# Shaping a minibinder for a thioredoxin family protein

Our target is a thioredoxin family protein from Actinomycetota, or possibly one domain of it. The site is an exposed strand and the loops around it, and our binder is an 88-residue miniprotein. Every structure and binding outcome here comes from prediction rather than experiment.

Target sequence: MNIELFYFAGCPNWHLAKERLREALTVVGRLDLQVGLRPVETDEQARKLGFPGSPTIRINGRDPFPTADDVGSLSCRVYSTPEGLAGSPTLDQLVQALTQ

Starting binder: GKTYTFKPAEALFYMSLPFAREFMEKLKEVGDIEEAFKEAYKEIAKEYPEYGLDEKVEEEFLKEFRKDPERFKEIAKKVIEERERARQ

Computed backbone of the complex, before any changes:
């Protein structure tokens, strides 16, 4: 299993997403896995990745969260959660993404 | 869960009820919309260090904010209204 976190430093909350992703790995019993941190620094990088905003998580190259908007810009991502809009998925959402 | 893509300042307003509330409170206190943003930013940066709100980030947010400050005021009102309704 290959886990990557793509981030743009200008967005708040990517640190929170990293922390929650590590917690989710603990919950699913995969402390052996490393999270690959991938900075997105330019518009060109964002375009090539189809970057939907910071933070973005890919599991085995696939983004488990559907997006409603255009992608490929240096931007921030807002997640729909049971508690409302947030700058990161919840722990439960990440656990579900890791166990699919 | 669906996700949405926003420019950085829009994302802050949409994802942070504390920021949206602080902005509107400061706006009532000082009356100047840009000053209200700066004061709310300072307060929230102190209360939520995990947000990573530094001076460089503020400069980028202000560039976006200044293009249409009234739009951000509308976003803040909407965020506050939706969260208050959800609690009832």

At the outset, the binder's first strand pairs with the target strand running from Cys76 to Tyr79. From the binder's first helix, Pro8 and Ala11 rest against target Cys76, while binder Met15 nestles among target Pro12, Asn13, Val78, Ala86 and Gly87. Each mutant is built on and compared with the best design so far, which we call the reference.

## 1. Lys2Gly/Thr3Ser/Phe61Met

Predicted affinity for Lys2Gly/Thr3Ser/Phe61Met is greatly improved. Binder Gly2 keeps the backbone hydrogen bond to target Ser80. On the binder strand, Ser3 holds target Arg77 and Tyr79 but gives up threonine's bonds to Pro66, Thr67 and Ala68. In the binder's fourth helix, Met61 lies against target Pro12, as phenylalanine did.

New contacts appear elsewhere: binder Glu50 meets target Leu16, binder Tyr51 makes a backbone bond with target Asn13, and binder Val57 reaches target Gly10. That wider footprint may explain the gain, though we cannot credit any one swap. This mutant becomes the reference.

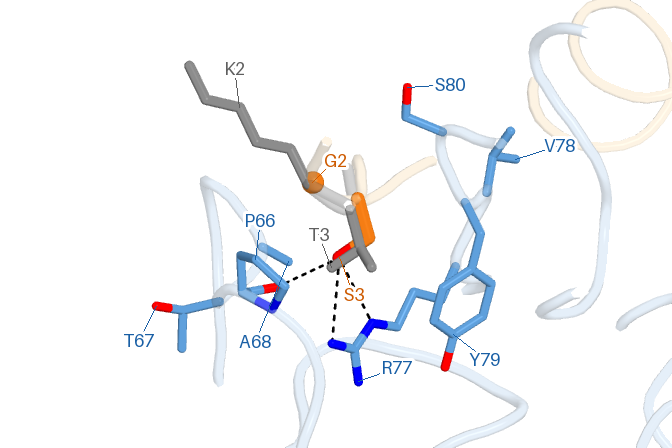
Thr3Ser and Lys2Gly near target Pro66, Arg77, Tyr79 and Ser80, with old side chains gray, new ones orange and target residues blue. Throughout, dashed lines are the polar contacts of just the one model drawn; a bond that most other predictions lack is treated as absent in the text.

## 2. Lys7Ser/Met15Gln/Met61Phe

The outcome of Lys7Ser/Met15Gln/Met61Phe is a loss in modelled engagement of the target. Binder loop position 7 only grazes target Cys76 either way. Binder Gln15 hydrogen-bonds to target Asn13 but lets go of Pro12, and the restored Phe61 merely brushes target Gly10 and Pro12. Binder Val57 shifts toward that proline, and Tyr51 loses its backbone bond. Thinner nonpolar cover on this loop is a plausible cause, and we keep the reference.

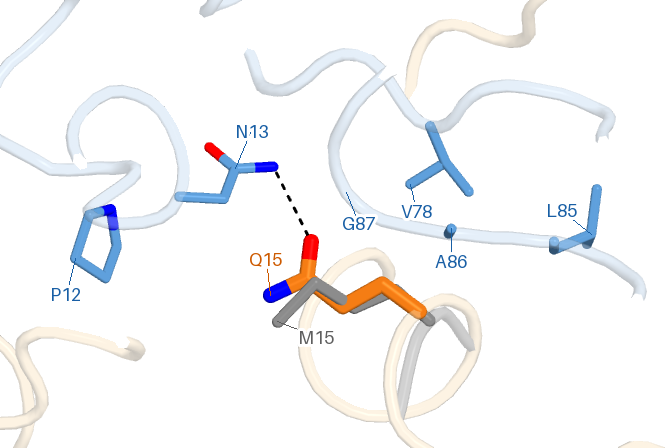
Met15Gln among target Pro12, Asn13, Val78, Ala86 and Gly87.

## 3. Met15Pro

The computed effect of Met15Pro on binding is strongly unfavorable. Methionine spans the space between target Pro12 and Val78, whereas proline only skims Asn13 and Gly87. Other contacts rearrange, and those gained with the first mutant disappear. Proline is short and can distort a helix, so both reach and shape probably suffer. Met15 stays.

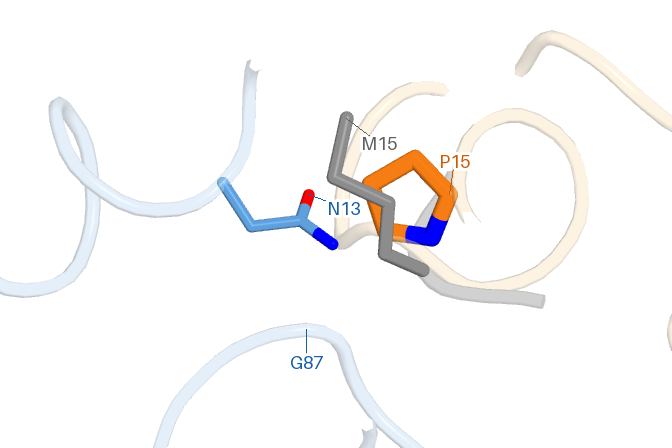
Met15Pro beside target Asn13 and Gly87, with the old binder laid onto the new pose.

## 4. Thr5Leu

Thr5Leu is predicted to weaken binding to the target. In the reference, this binder strand threonine hydrogen-bonds to the backbone of target Pro52 and Asp70. Leucine has no hydroxyl, and instead leans on target Ala68, Asp70, Ser75 and Arg77. Binder Tyr51 and Val57 lose their contacts too. Extra packing seems a poor trade for hydrogen bonds in this polar corner, so we retain threonine.

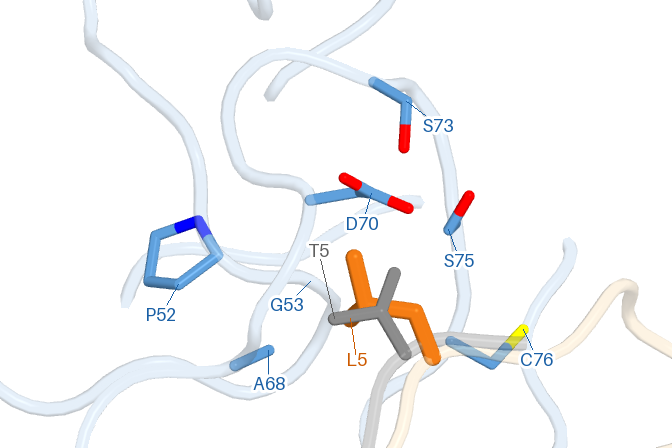
Thr5Leu near target Pro52, Ala68, Asp70 and Ser75.

## 5. Val57Met

After Val57Met, the expected affinity for the target is higher. From the binder's fourth helix, valine contacts only target Gly10, while methionine lies along Gly10, Cys11 and Pro12. This swap comes alone, so we can give it the credit. A long, flexible, nonpolar side chain apparently follows the loop better than a short, branched one. We carry Met57 forward in the new reference.

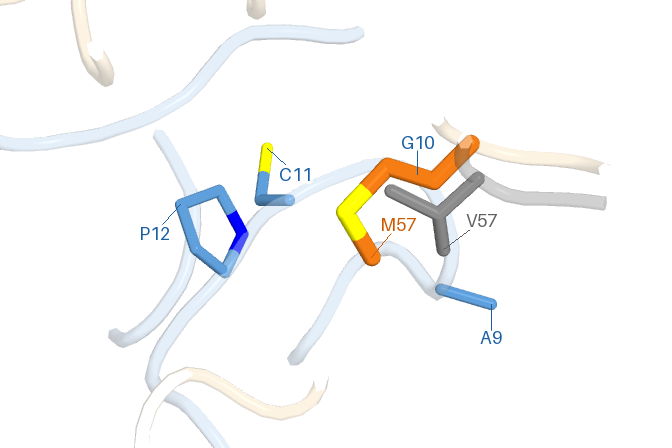
Val57Met alongside target Ala9, Gly10, Cys11 and Pro12.

## 6. Tyr4His/Thr5Ser/Ala11Phe

Predicted affinity for the Tyr4His/Thr5Ser/Ala11Phe mutant goes down sharply. On the binder strand, His4 preserves backbone pairing with target Val78 but loses tyrosine's contact with Leu85. Binder Ser5 drops the bonds that threonine makes in this reference, to target Pro52 and Asp69, so a hydroxyl may not be enough.

Now consider binder Phe11. It spreads beyond target Cys76 onto Pro12, Asn13, Val78 and Gly87, while binder Met15 loses hold of Pro12 and Gly87. The two side chains may be competing for space. The reference stands.

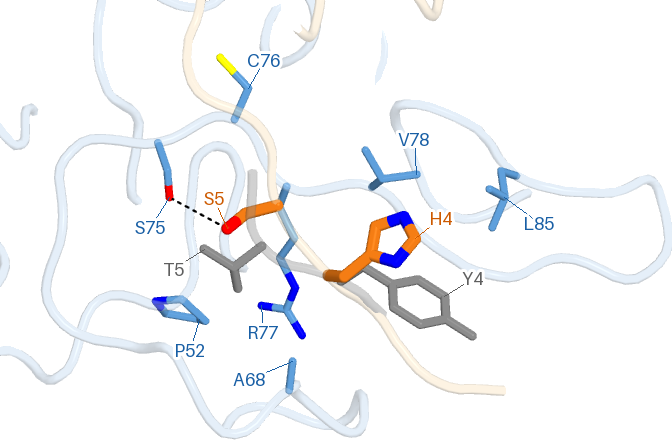
Tyr4His and Thr5Ser near target Pro52, Val78 and Leu85.

## 7. Gly1Tyr/Thr5Tyr/Met15Tyr

Modelled affinity for Gly1Tyr/Thr5Tyr/Met15Tyr is severely compromised. In the reference, binder Gly1 hardly meets the target, but Thr5 and Met15 fit closely against it. The mutant cannot be placed reliably, so we have no new contacts to read. Crowding by the rings is only a guess, and we adopt none of them.

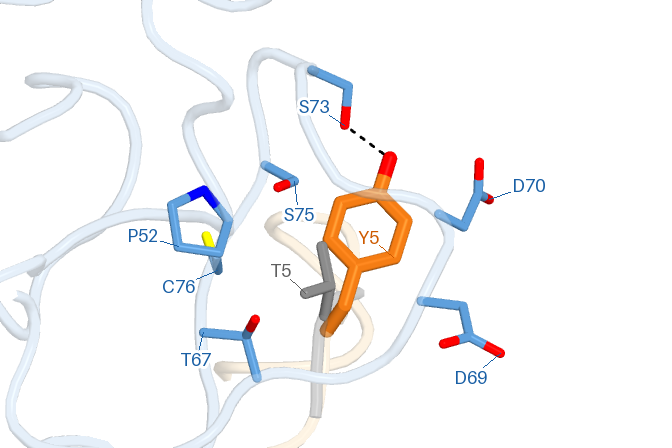
Thr5Tyr with target Pro52, Asp69, Asp70 and Ser75.

## 8. Glu50Ile

For predicted engagement of the target, Glu50Ile brings a large loss. Glutamate in this binder loop rests on target Leu16, whereas isoleucine moves over to Pro12 and Asn13. Binder Tyr51 trades its backbone bond for packing against target Pro12, and binder Met15 loses target Pro12 and Gly87. The greasier loop seems to intrude on a patch that is already occupied. We keep Glu50.

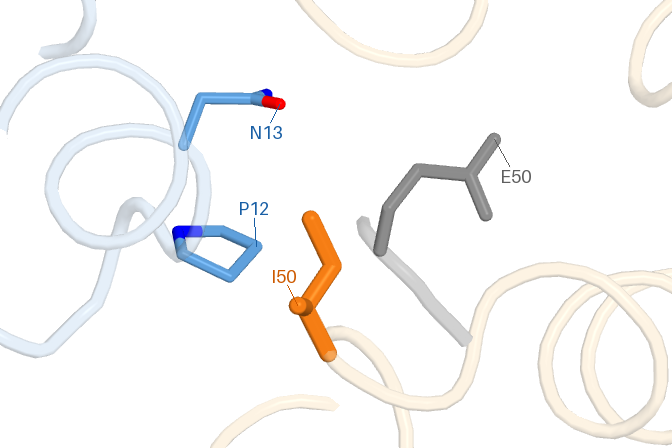
Glu50Ile beside target Pro12 and Asn13, with the old binder laid onto the new pose.

## 9. Gly2Gln/Ser3Tyr/Ala11Tyr

Gly2Gln/Ser3Tyr/Ala11Tyr has a very unfavorable effect on computed binding. Binder Gln2 loses the backbone bond to target Ser80. Binder Tyr3 leaves target Arg77 and Tyr79 to lie against Pro66, Thr67 and Ala68, without serine's hydrogen bonds. Binder Tyr11 gains a bond to target Asn13 and reaches Pro12, which binder Met15 gives up. A loosened strand, a crowded helix or both could be responsible. The reference is unchanged.

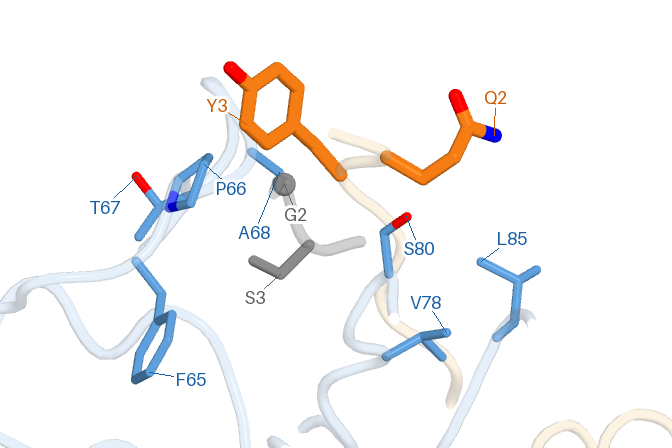
Ser3Tyr and Gly2Gln near target Pro66, Thr67, Ala68 and Ser80.

## 10. Gly1Phe/Tyr4Trp/Ala11Tyr

Gly1Phe/Tyr4Trp/Ala11Tyr is expected to weaken binding greatly. Binder position 1 stays peripheral, and Trp4 keeps tyrosine's contacts while adding target Ser80, so neither offers an obvious explanation. Binder Tyr11 again extends onto target Pro12 and Val78. Meanwhile binder Met15 loses target Pro12 and Gly87, and binder Thr5 no longer packs against target Pro52. We can suspect position 11, although it is not isolated. All three swaps are set aside.

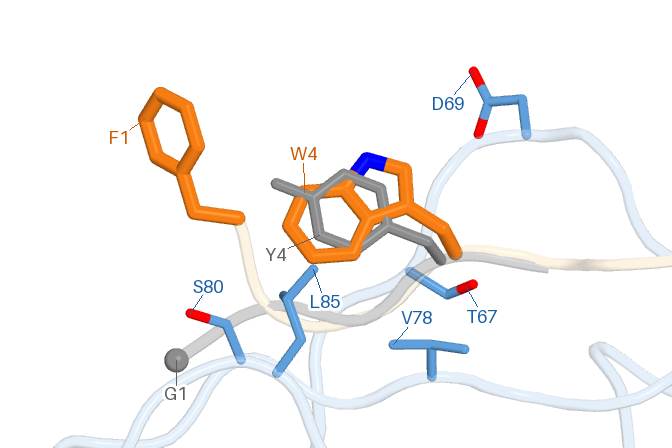
Tyr4Trp and Gly1Phe near target Val78, Ser80 and Leu85.

## 11. Ala11Tyr/Tyr14Trp/Met57Ile

After Ala11Tyr/Tyr14Trp/Met57Ile, predicted affinity is much lower. Binder Tyr11 bonds to target Asn13 and covers Pro12, and binder Met15 once more loses part of its seat. In the same helix, Trp14 lacks even tyrosine's faint contact with target Leu85. Binder Ile57 holds target Gly10 but not Cys11 or Pro12, suggesting that nonpolar character cannot replace reach. We stay with the reference.

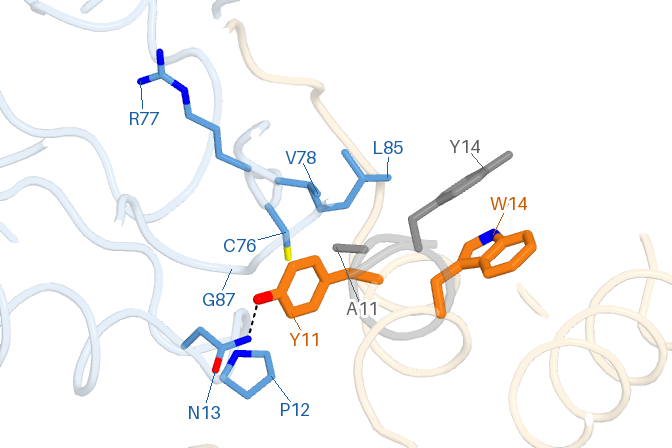
Ala11Tyr and Tyr14Trp with target Pro12, Asn13, Cys76, Val78 and Leu85.

## 12. Ser3Tyr/Tyr4Phe/Tyr51Arg

Computed affinity for the Ser3Tyr/Tyr4Phe/Tyr51Arg mutant falls steeply. In the reference, binder Ser3 and Tyr4 hydrogen-bond to the target strand, and binder Tyr51 to the backbone of target Asn13. No trustworthy arrangement emerges for the mutant, so contacts cannot tell us which swap matters. None is carried forward.

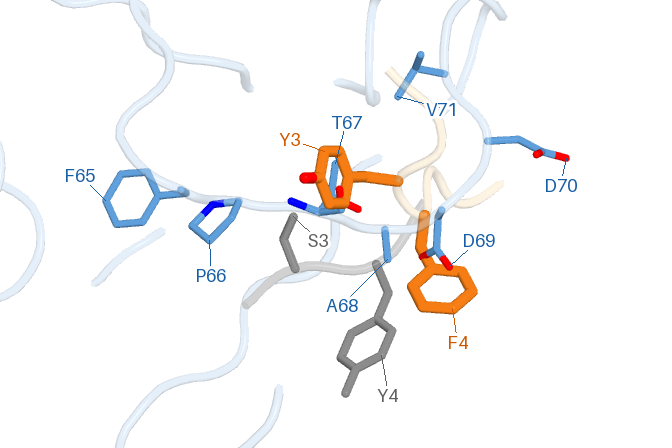
Ser3Tyr and Tyr4Phe near target Phe65 through Val71, with the mutant laid onto the reference's pose.

## 13. Met15Gln

Expected affinity for Met15Gln, this time alone, is heavily compromised. Glutamine still contacts target Val78, Ala86 and Gly87, but no longer Pro12 or Asn13, and binder Glu50 slips off target Leu16. Since glutamine is about as long as methionine, we can infer that its polar amide suits this largely nonpolar hollow poorly. We keep methionine.

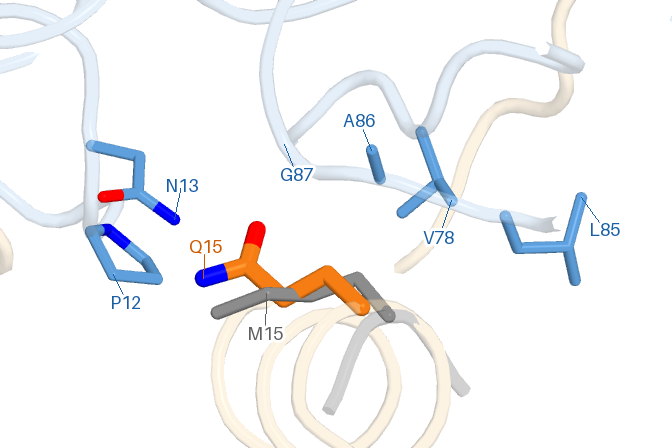
Met15Gln with target Pro12, Asn13, Val78, Ala86 and Gly87.

## 14. Met57Glu

The outcome of Met57Glu is a large loss in modelled engagement. Glutamate shifts to target Ala9 and Gly10, leaving Cys11 and Pro12, while binder Glu50 and Tyr51 lose their contacts. Length alone does not seem sufficient, probably because a charge is costly against this nonpolar loop. Met57 remains.

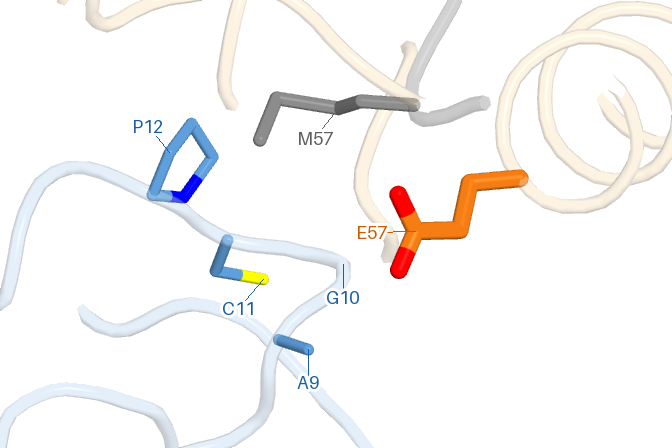
Met57Glu alongside target Ala9, Gly10, Cys11 and Pro12.

## 15. Pro8Ile

The predicted effect of Pro8Ile on binding is highly unfavorable. Proline begins the binder's first helix and sits against target Cys76. With isoleucine, the complex is too uncertain for contacts to explain the result. Perhaps the rigid ring sets the turn from strand to helix. The reference keeps it.

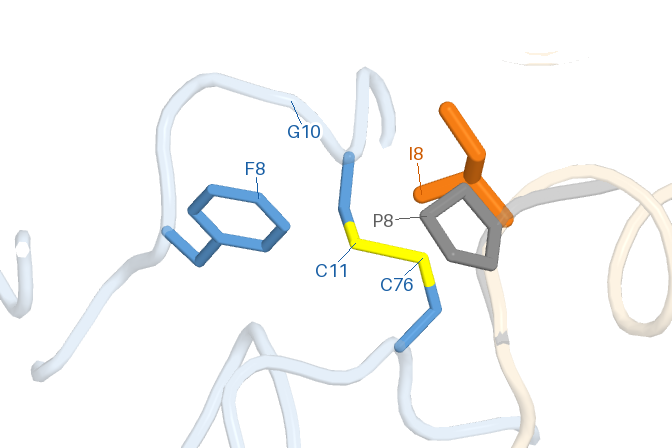
Pro8Ile with target Phe8, Gly10, Cys11 and Cys76.

## 16. Gly2Lys/Ser3Ala/Met57Thr

Gly2Lys/Ser3Ala/Met57Thr weakens computed binding to the target. Binder Lys2 maintains the backbone bond with target Ser80. Binder Ala3 still rests on target Arg77 and Tyr79 but loses the hydrogen bonds to Arg77 and Pro66. Binder Thr57 only brushes target Ala9 and Gly10, giving up methionine's packing. Either loss could contribute, and the reference holds.

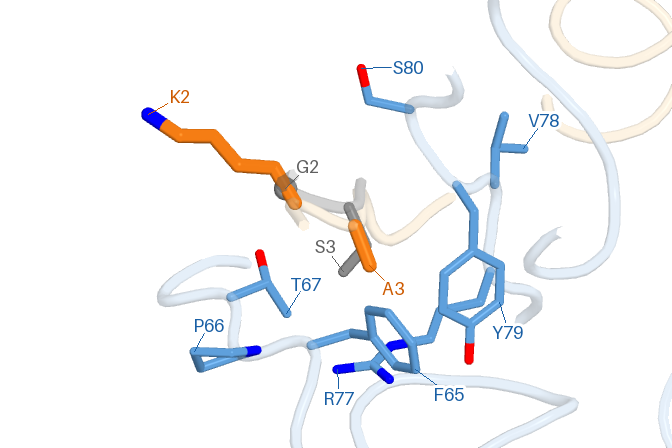
Ser3Ala and Gly2Lys near target Pro66, Arg77, Tyr79 and Ser80.

## What this target wants from a binder

Our best design is mutant 5, which carries Lys2Gly/Thr3Ser/Val57Met/Phe61Met and is predicted to bind far better than the starting binder.

Final binder: GGSYTFKPAEALFYMSLPFAREFMEKLKEVGDIEEAFKEAYKEIAKEYPEYGLDEKMEEEMLKEFRKDPERFKEIAKKVIEERERARQ

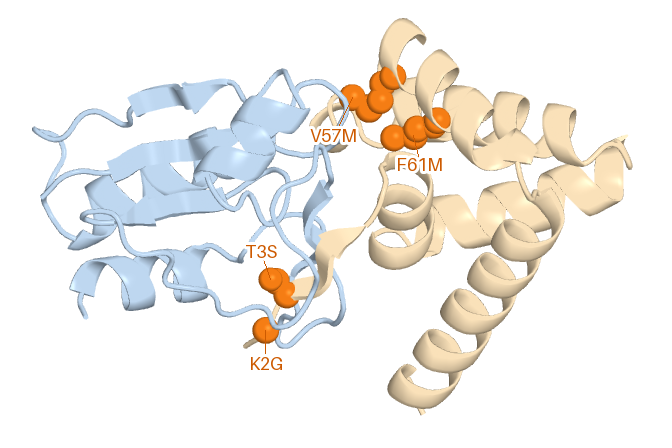
The whole final complex, with the target pale blue, the binder pale orange and side chains that differ from the start as orange spheres.

The predictions favor backbone pairing from binder positions 2, 4 and 6 to target Ser80, Val78 and Cys76. Along that stretch of the binder, they favor a small hydrogen-bonding residue at 3, tyrosine at 4 and threonine at 5, though only position 5 is tested alone.

They also favor long, flexible, nonpolar side chains around target Pro12, with the clearest evidence for binder Met15 and Met57. Binder Pro8 and a small residue at 11 sit against target Cys76, while binder Glu50 and Tyr51 extend the interface to target Leu16 and Asn13.

They disfavor short or polar replacements at binder positions 15 and 57, leucine at 5, and isoleucine at 8 or 50. Aromatic rings at 11 also fare poorly, though always in company with other swaps. Across these models, the favored additions are those that extend the interface while leaving the strand paired and Met15 in its seat.